# Designing an antibody Fv against a DUF4258 protein

The target is a DUF4258 domain-containing protein, or possibly one domain of it. The binder is an antibody Fv, with residues numbered sequentially along each chain.

Target sequence: MPRLTKHSITRLEQRCGVSKKNAPTVAKRAFKRGITHAETHGNLHRFLDTLYLSQKKGTNMRIYGNAVYVFKEDVLITVINIPKNLMEDVKELKKMKGIS

Starting design: VH: EVQLVESGGGLVQPGGSLRLSCAASGFTVKPDYAHWVRQAPGKGLEWVARIRLQSGRTNYADSVKGRFTISADTSKNTAYLQMNSLRAEDTAVYYCARDTYSKYYDYIAYWGQGTLVTVSS VL: DIQMTQSPSSLSASVGDRVTITCRASQDIYAAVAWYQQKPGKAPKLLIYSAKSLQSGVPSRFSGSGSGTDFTLTISSLQPEDFATYYCQQDWSNKYTFGQGTKVEIK

A model of the two together, with the target as the first chain:
């Protein structure tokens, strides 16, 4: 089960509308079911490459819902909004993987 | 060898219609998108439209939106551009293009020879 | 829409010169830039993709740099076959745009 920081709980509420009460459940789902960096293509992959390089340390990312969940091992570090121009790509990728 | 062959260009009056075709062959891995790009005589390149071959999702330049329709028949490896309500400023060489396929990225790498569309009275 | 402002619009250079062409995006486009070469009567040819990556079969005298909003195509030693028009193109948005082109002529 992923652990959460104070920062990531705040970001989940601010950026995803996820209550503090629900944050652990959503983080667990993102960790287990989210789309990985390696599963992405095109500009979505390019966006994730840029995020990865900006972290300067090995992290792993999951696309879940409409956001990027950034983990270090099993700790949710932050949640980042996906640029609007990429949201059609996210919707198509979710359908291909059977994720709503 | 990848080949893209456009057809259907010609002379047409303002307000008229024309349909362009682009037959593709020689791909070992199918690209994600088909594109149309045009170039008015003596002018630069202008992207016109794309279609995602797997989903049919389309995008258009504002200059042609509502007048042009891109489509594809993947069983024939052919893309089309239906051009309606043509105007003089639509006069151009029309290139079909395809991206290359890679595991992670798309970029336009393959181009046809172009077909001339002239819109004139 | 994302505008790509290319400069200069034309230049004259001698064989062996180092040539630089710049392209500025109206917003952050990360590395979603390609560069094309076009000779008269021919279709464009891809040179550089993802801002810095050299397309297969393109001579190593061509290079790309930049990220974000400012991008450069460099020809380190201009050759006779390099006289052409060069275009940058963004593929970040779902509505692609080209720069207006740079014509490179022999002096």

The site is mostly helical. One part runs from the target's loop residues His41 and Gly42 into a helix bearing Asn43, His45, Arg46, Phe47, Asp49 and Thr50. The other comprises Pro83 and the helical residues Asn85, Leu86, Glu88, Asp89, Glu92 and Met96.

All structures and binding outcomes here come from a predictive model, and none has been measured in an assay. Each mutant is built from and compared with the reference, the best design so far. Binder residues are labelled heavy or light, and unlabelled residues belong to the target.

1. We begin with threonine in place of heavy Lys103, a CDR-H3 residue whose backbone hydrogen-bonds to His41. I'd call this change neutral for predicted binding, so the reference stays. Threonine keeps the bond, and the backbone of heavy Tyr104 gains one to His41. A main-chain contact can survive a change of side chain, which probably explains the tolerance.

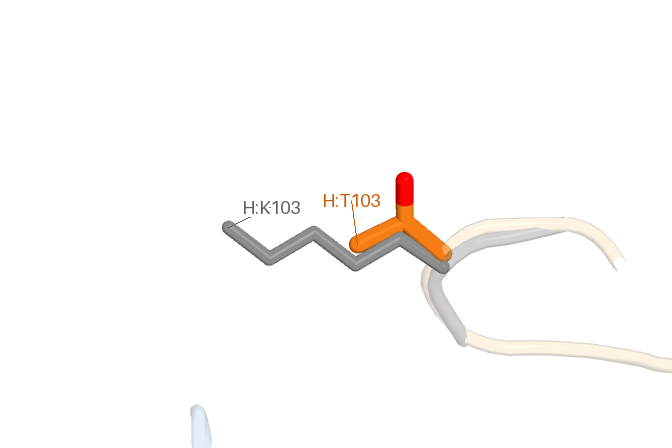
Threonine in place of heavy Lys103, with the old side chain gray and the new one orange; target residues, blue in these close-ups, are too distant to be drawn here. Throughout, dashed lines are the polar contacts of just the one model drawn; the text goes by what most predictions agree on, which may be fewer bonds.

2. Next comes phenylalanine in place of heavy Tyr105, which lies against His45 and Arg46 and hydrogen-bonds to Asp49. The predicted call is that it does essentially nothing to binding, and it is not kept. The ring still meets His45 and Arg46 and now touches Gly42. The bond to Asp49 goes with the hydroxyl, so it seems to contribute little.

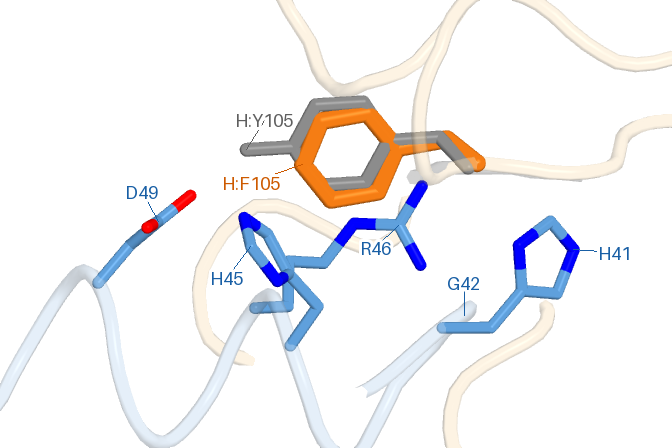
Phenylalanine in place of heavy Tyr105, with the target's His41, Gly42, His45, Arg46 and Asp49.

3. Consider glycine in place of light Ala31, a CDR-L1 residue that only grazes Arg46. Given this change, the model expects improved binding, and the mutant becomes the reference. Glycine also just grazes Arg46, while the backbone of heavy Tyr104 gains a hydrogen bond to His41. That bond appeared in the first mutant without benefit, so the contacts do not explain the gain. Perhaps glycine lets the loop settle more comfortably.

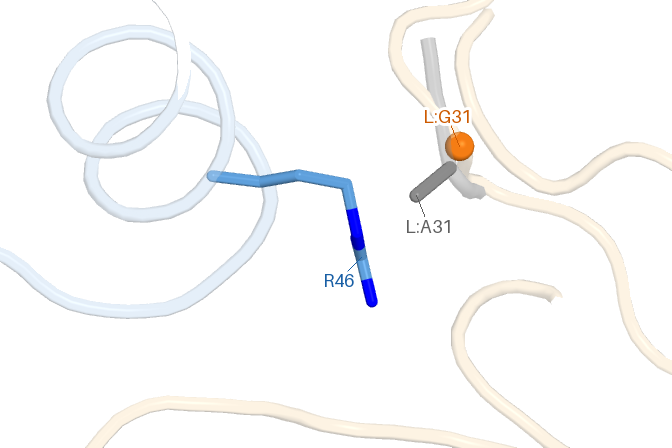
Glycine in place of light Ala31, with the target's Arg46.

4. In CDR-H2 we put alanine in place of heavy Ser55, which hydrogen-bonds to Glu92. This likely leaves the binder neither tighter nor looser in the model, and serine stays. Alanine hardly reaches Glu92. Elsewhere, light Asp91 gains a salt bridge to Arg46, while heavy Tyr104 and light Asn94 lose hydrogen bonds to His41 and Asn85, respectively. The serine may be dispensable because heavy Arg52 and Arg57 already pair with Glu92.

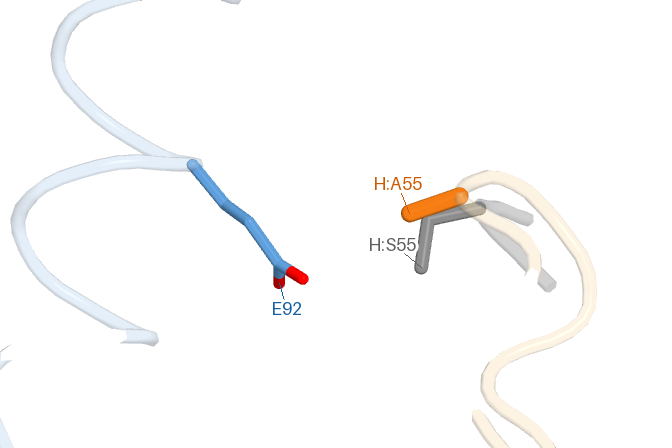
Alanine in place of heavy Ser55, with the target's Glu92.

5. Now take phenylalanine in place of heavy Tyr104, which rests against Ala38 and His45 and bonds through its backbone to His41 and Gly42. I'd call the predicted effect neutral, and the reference stands. Phenylalanine retains Gly42 and His45 but gives up Ala38 and His41, and heavy Lys103 and Asp106 also lose contacts with His41. Neither the hydroxyl nor these particular contacts appear essential.

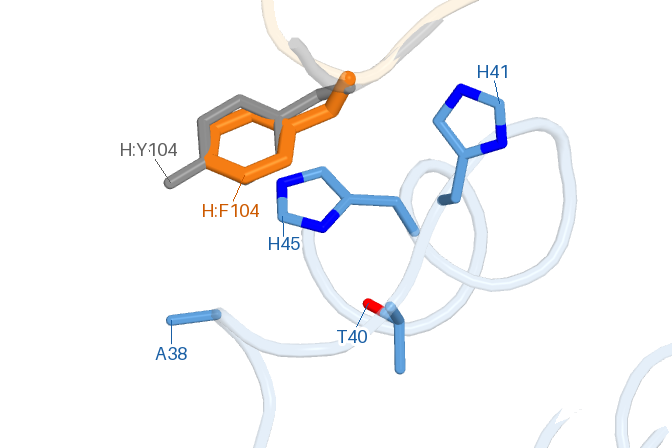
Phenylalanine in place of heavy Tyr104, with the target's Ala38, Thr40, His41 and His45.

6. This mutant has asparagine in place of heavy Tyr105, removing the ring that meets His45 and Arg46 and the hydroxyl that binds Asp49. The prediction is about the same binding, so tyrosine remains. Asparagine merely brushes His41 and Gly42. Heavy Lys103 moves its backbone bond from His41 to Gly42 and comes against His45, among other shifts. This rearrangement may compensate for the missing ring.

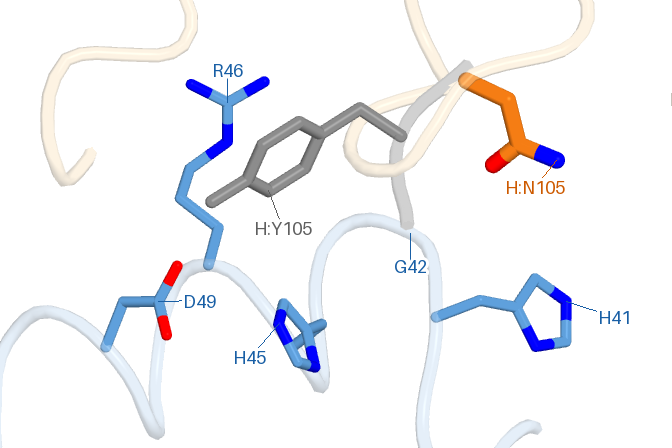
Asparagine in place of heavy Tyr105, with the target's His41, Gly42, His45, Arg46 and Asp49.

7. Back in CDR-L1, we try proline in place of light Ala32, which sits against Arg46. Here the model expects diminished binding, and the change is dropped. Proline touches Arg46 too, so the contacts offer no explanation. It does restrict the backbone and remove an amide hydrogen, either of which might disturb the loop.

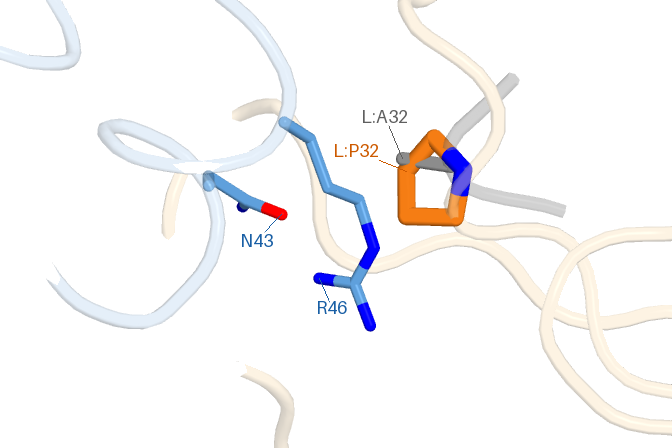
Proline in place of light Ala32, with the target's Asn43 and Arg46.

8. In CDR-L3 we put tyrosine in place of light Trp92. The tryptophan contacts Asn43, Phe47, Pro83, Asn85 and Leu86, and makes backbone hydrogen bonds with Asn43 and Asn85. Tyrosine is predicted to make a much looser binder, so tryptophan stays. Only the bond to Asn43 and packing against Asn85 survive at this position. Heavy Tyr104 and light Asn94 also lose hydrogen bonds, although light Asp91 gains a salt bridge to Arg46. The smaller ring probably cannot cover the nonpolar patch where the two parts of the site meet.

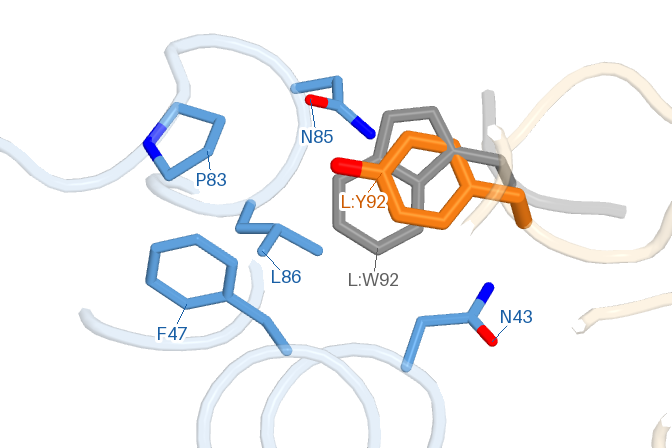
Tyrosine in place of light Trp92, with the target's Asn43, Phe47, Pro83, Asn85 and Leu86.

9. Consider phenylalanine in place of light Tyr30, the CDR-L1 residue lying against Phe47 and Thr50. I'd call it neutral for modelled binding, and it is not carried forward. Both contacts persist, though heavy Tyr104 loses its backbone bond to His41. The interaction here seems to be nonpolar, with little need for a hydroxyl.

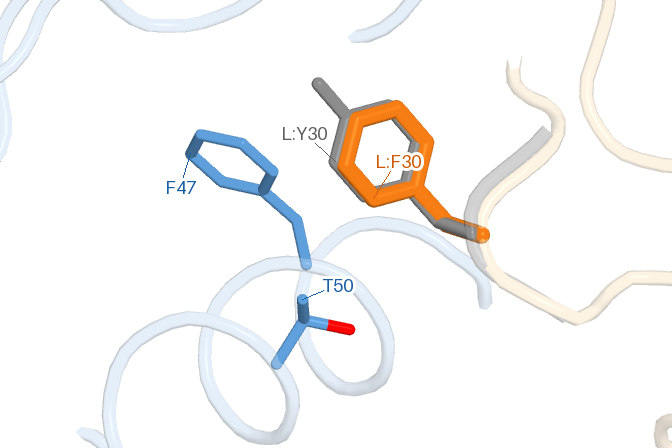
Phenylalanine in place of light Tyr30, with the target's Phe47 and Thr50.

10. We return to CDR-H3 with aspartate in place of heavy Tyr105, the partner of His45, Arg46 and Asp49. The predicted call is reduced binding, and the reference is unchanged. Aspartate scarcely touches Gly42, and heavy Lys103 and Tyr104 lose their bonds to His41, with heavy Lys103 bonding to Gly42 instead. Since the similarly sized asparagine is tolerated, losing the ring is an insufficient explanation. A negative charge near Asp49 is the likelier problem.

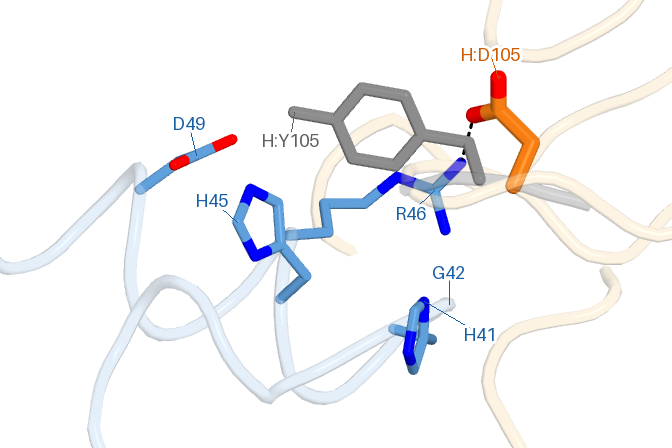
Aspartate in place of heavy Tyr105, with the target's His41, Gly42, His45, Arg46 and Asp49.

11. Next is leucine in place of light Tyr30, whose ring contacts Phe47 and Thr50. Given leucine, the model expects improved binding, and this mutant becomes the reference. Leucine keeps both partners, while light Trp92 gains contact with Arg46 and heavy Gln54 with Met96. Phenylalanine brings no gain here, so simply removing the hydroxyl is not enough. A smaller, branched side chain may fit the helix better and let its neighbours settle.

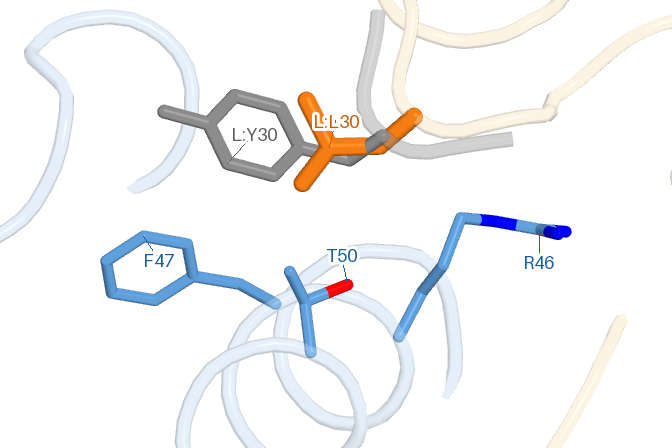
Leucine in place of light Tyr30, with the target's Arg46, Phe47 and Thr50.

12. Now we put lysine in place of heavy Tyr104, which touches Ala38 and His45 and has backbone bonds to His41 and Gly42. This likely makes a tighter binder, by the model's estimate, and it becomes the reference. Lysine gives up Ala38, keeps the other contacts and forms a salt bridge with Asp49. Heavy Tyr105 also closes against Asp49, while heavy Gln54 leaves Met96. The new charge pair is the probable benefit, consistent with the neutral result for phenylalanine here and the penalty for aspartate next door.

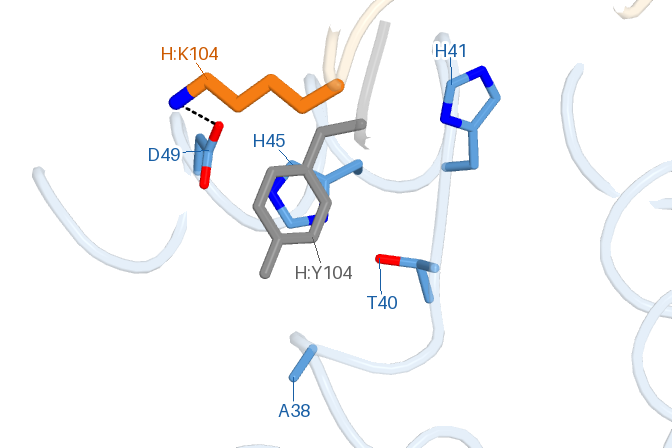
Lysine in place of heavy Tyr104, with the target's Ala38, Thr40, His41, His45 and Asp49.

13. Take asparagine in place of light Gly31, which makes only glancing contact with Arg46. I'd call the change neutral for predicted binding, so glycine stays. Asparagine hydrogen-bonds to Arg46 through backbone and side chain, and light Asp91 gains a salt bridge to the same arginine. Added polar contacts need not help, perhaps because they must displace water. Asparagine also tolerates some backbone shapes that suit glycine better than alanine, which could explain why it holds level.

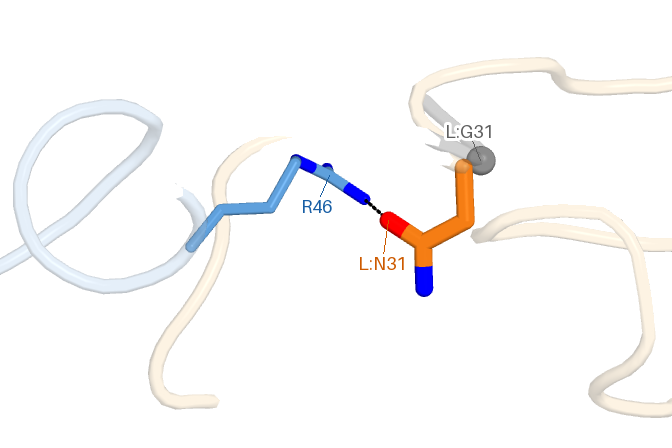
Asparagine in place of light Gly31, with the target's Arg46.

14. In CDR-L3 we try tyrosine in place of light Asn94, which hydrogen-bonds to the backbone of Asn85. The prediction is weaker binding, and asparagine is retained. Tyrosine finds no lasting contact with the target. The lost bond may matter, but it also disappears in the neutral fourth mutant, so a poor fit for the bulky ring may contribute.

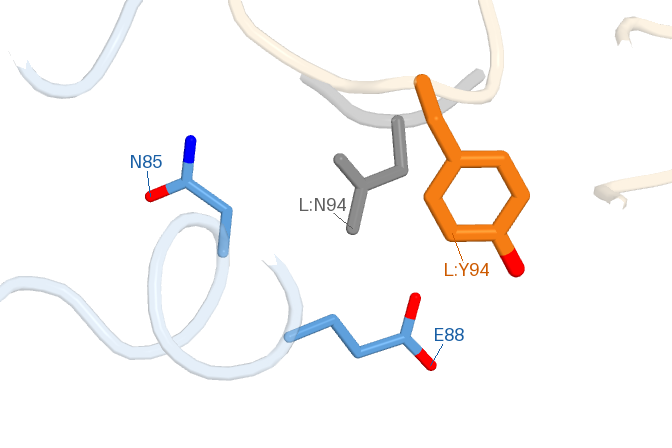
Tyrosine in place of light Asn94, with the target's Asn85 and Glu88.

15. In CDR-L2 we put tyrosine in place of light Ser50, which hydrogen-bonds to Arg46. Given this change, the model expects greatly diminished binding, and serine stays. The ring lies against Arg46 without the hydrogen bond. Heavy Lys104 loses its backbone bonds to His41 and Gly42, and heavy Tyr105 loses His45. New heavy-chain contacts with Ala38, Glu88 and Glu92 do not make up for this. The ring probably crowds Arg46 and shifts CDR-H3 out of position.

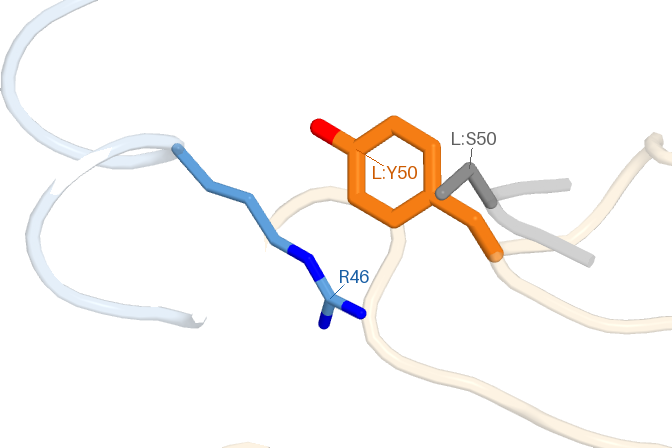
Tyrosine in place of light Ser50, with the target's Arg46.

The best design overall is the twelfth mutant, carrying glycine in place of light Ala31, leucine in place of light Tyr30 and lysine in place of heavy Tyr104. Its predicted binding is far better than that of the starting design, and its interface is modelled with confidence.

Final design: VH: EVQLVESGGGLVQPGGSLRLSCAASGFTVKPDYAHWVRQAPGKGLEWVARIRLQSGRTNYADSVKGRFTISADTSKNTAYLQMNSLRAEDTAVYYCARDTYSKKYDYIAYWGQGTLVTVSS VL: DIQMTQSPSSLSASVGDRVTITCRASQDILGAVAWYQQKPGKAPKLLIYSAKSLQSGVPSRFSGSGSGTDFTLTISSLQPEDFATYYCQQDWSNKYTFGQGTKVEIK

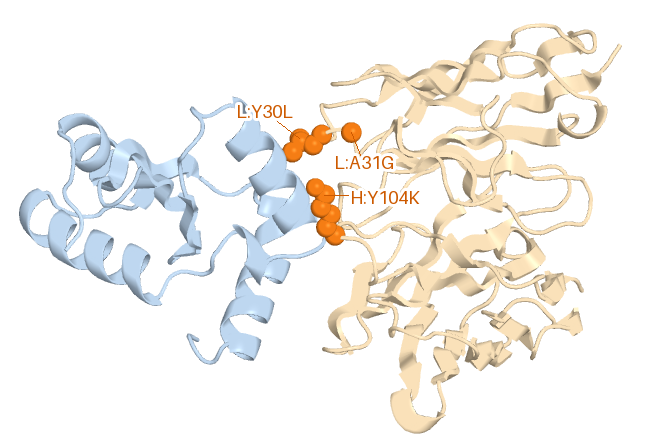
The whole final complex, with the target pale blue, the binder pale orange and the side chains that differ from the start as orange spheres.

What does this target want from a binder? The predictions favor a broad tryptophan at light 92, spanning Asn43, Pro83, Asn85 and Leu86, with leucine at light 30 against Phe47 and Thr50. Around Arg46 they favor small residues: serine at light 50, alanine at light 32, and glycine or asparagine at light 31. Asparagine is preferred to tyrosine at light 94.

In CDR-H3 they favor a positive side chain at heavy 104 to meet Asp49, with the backbone following His41 and Gly42. Heavy 103 accepts threonine, heavy 105 accepts the uncharged residues tried, and heavy 55 accepts alanine. Heavy Arg52 and Arg57 complement the acidic patch of Glu88, Asp89 and Glu92, although no mutant tests them.

Above all, the predictions argue against a smaller ring at light 92 or a bulky one at light 50. They also disfavor proline at light 32 and a negative charge at heavy 105, near Asp49.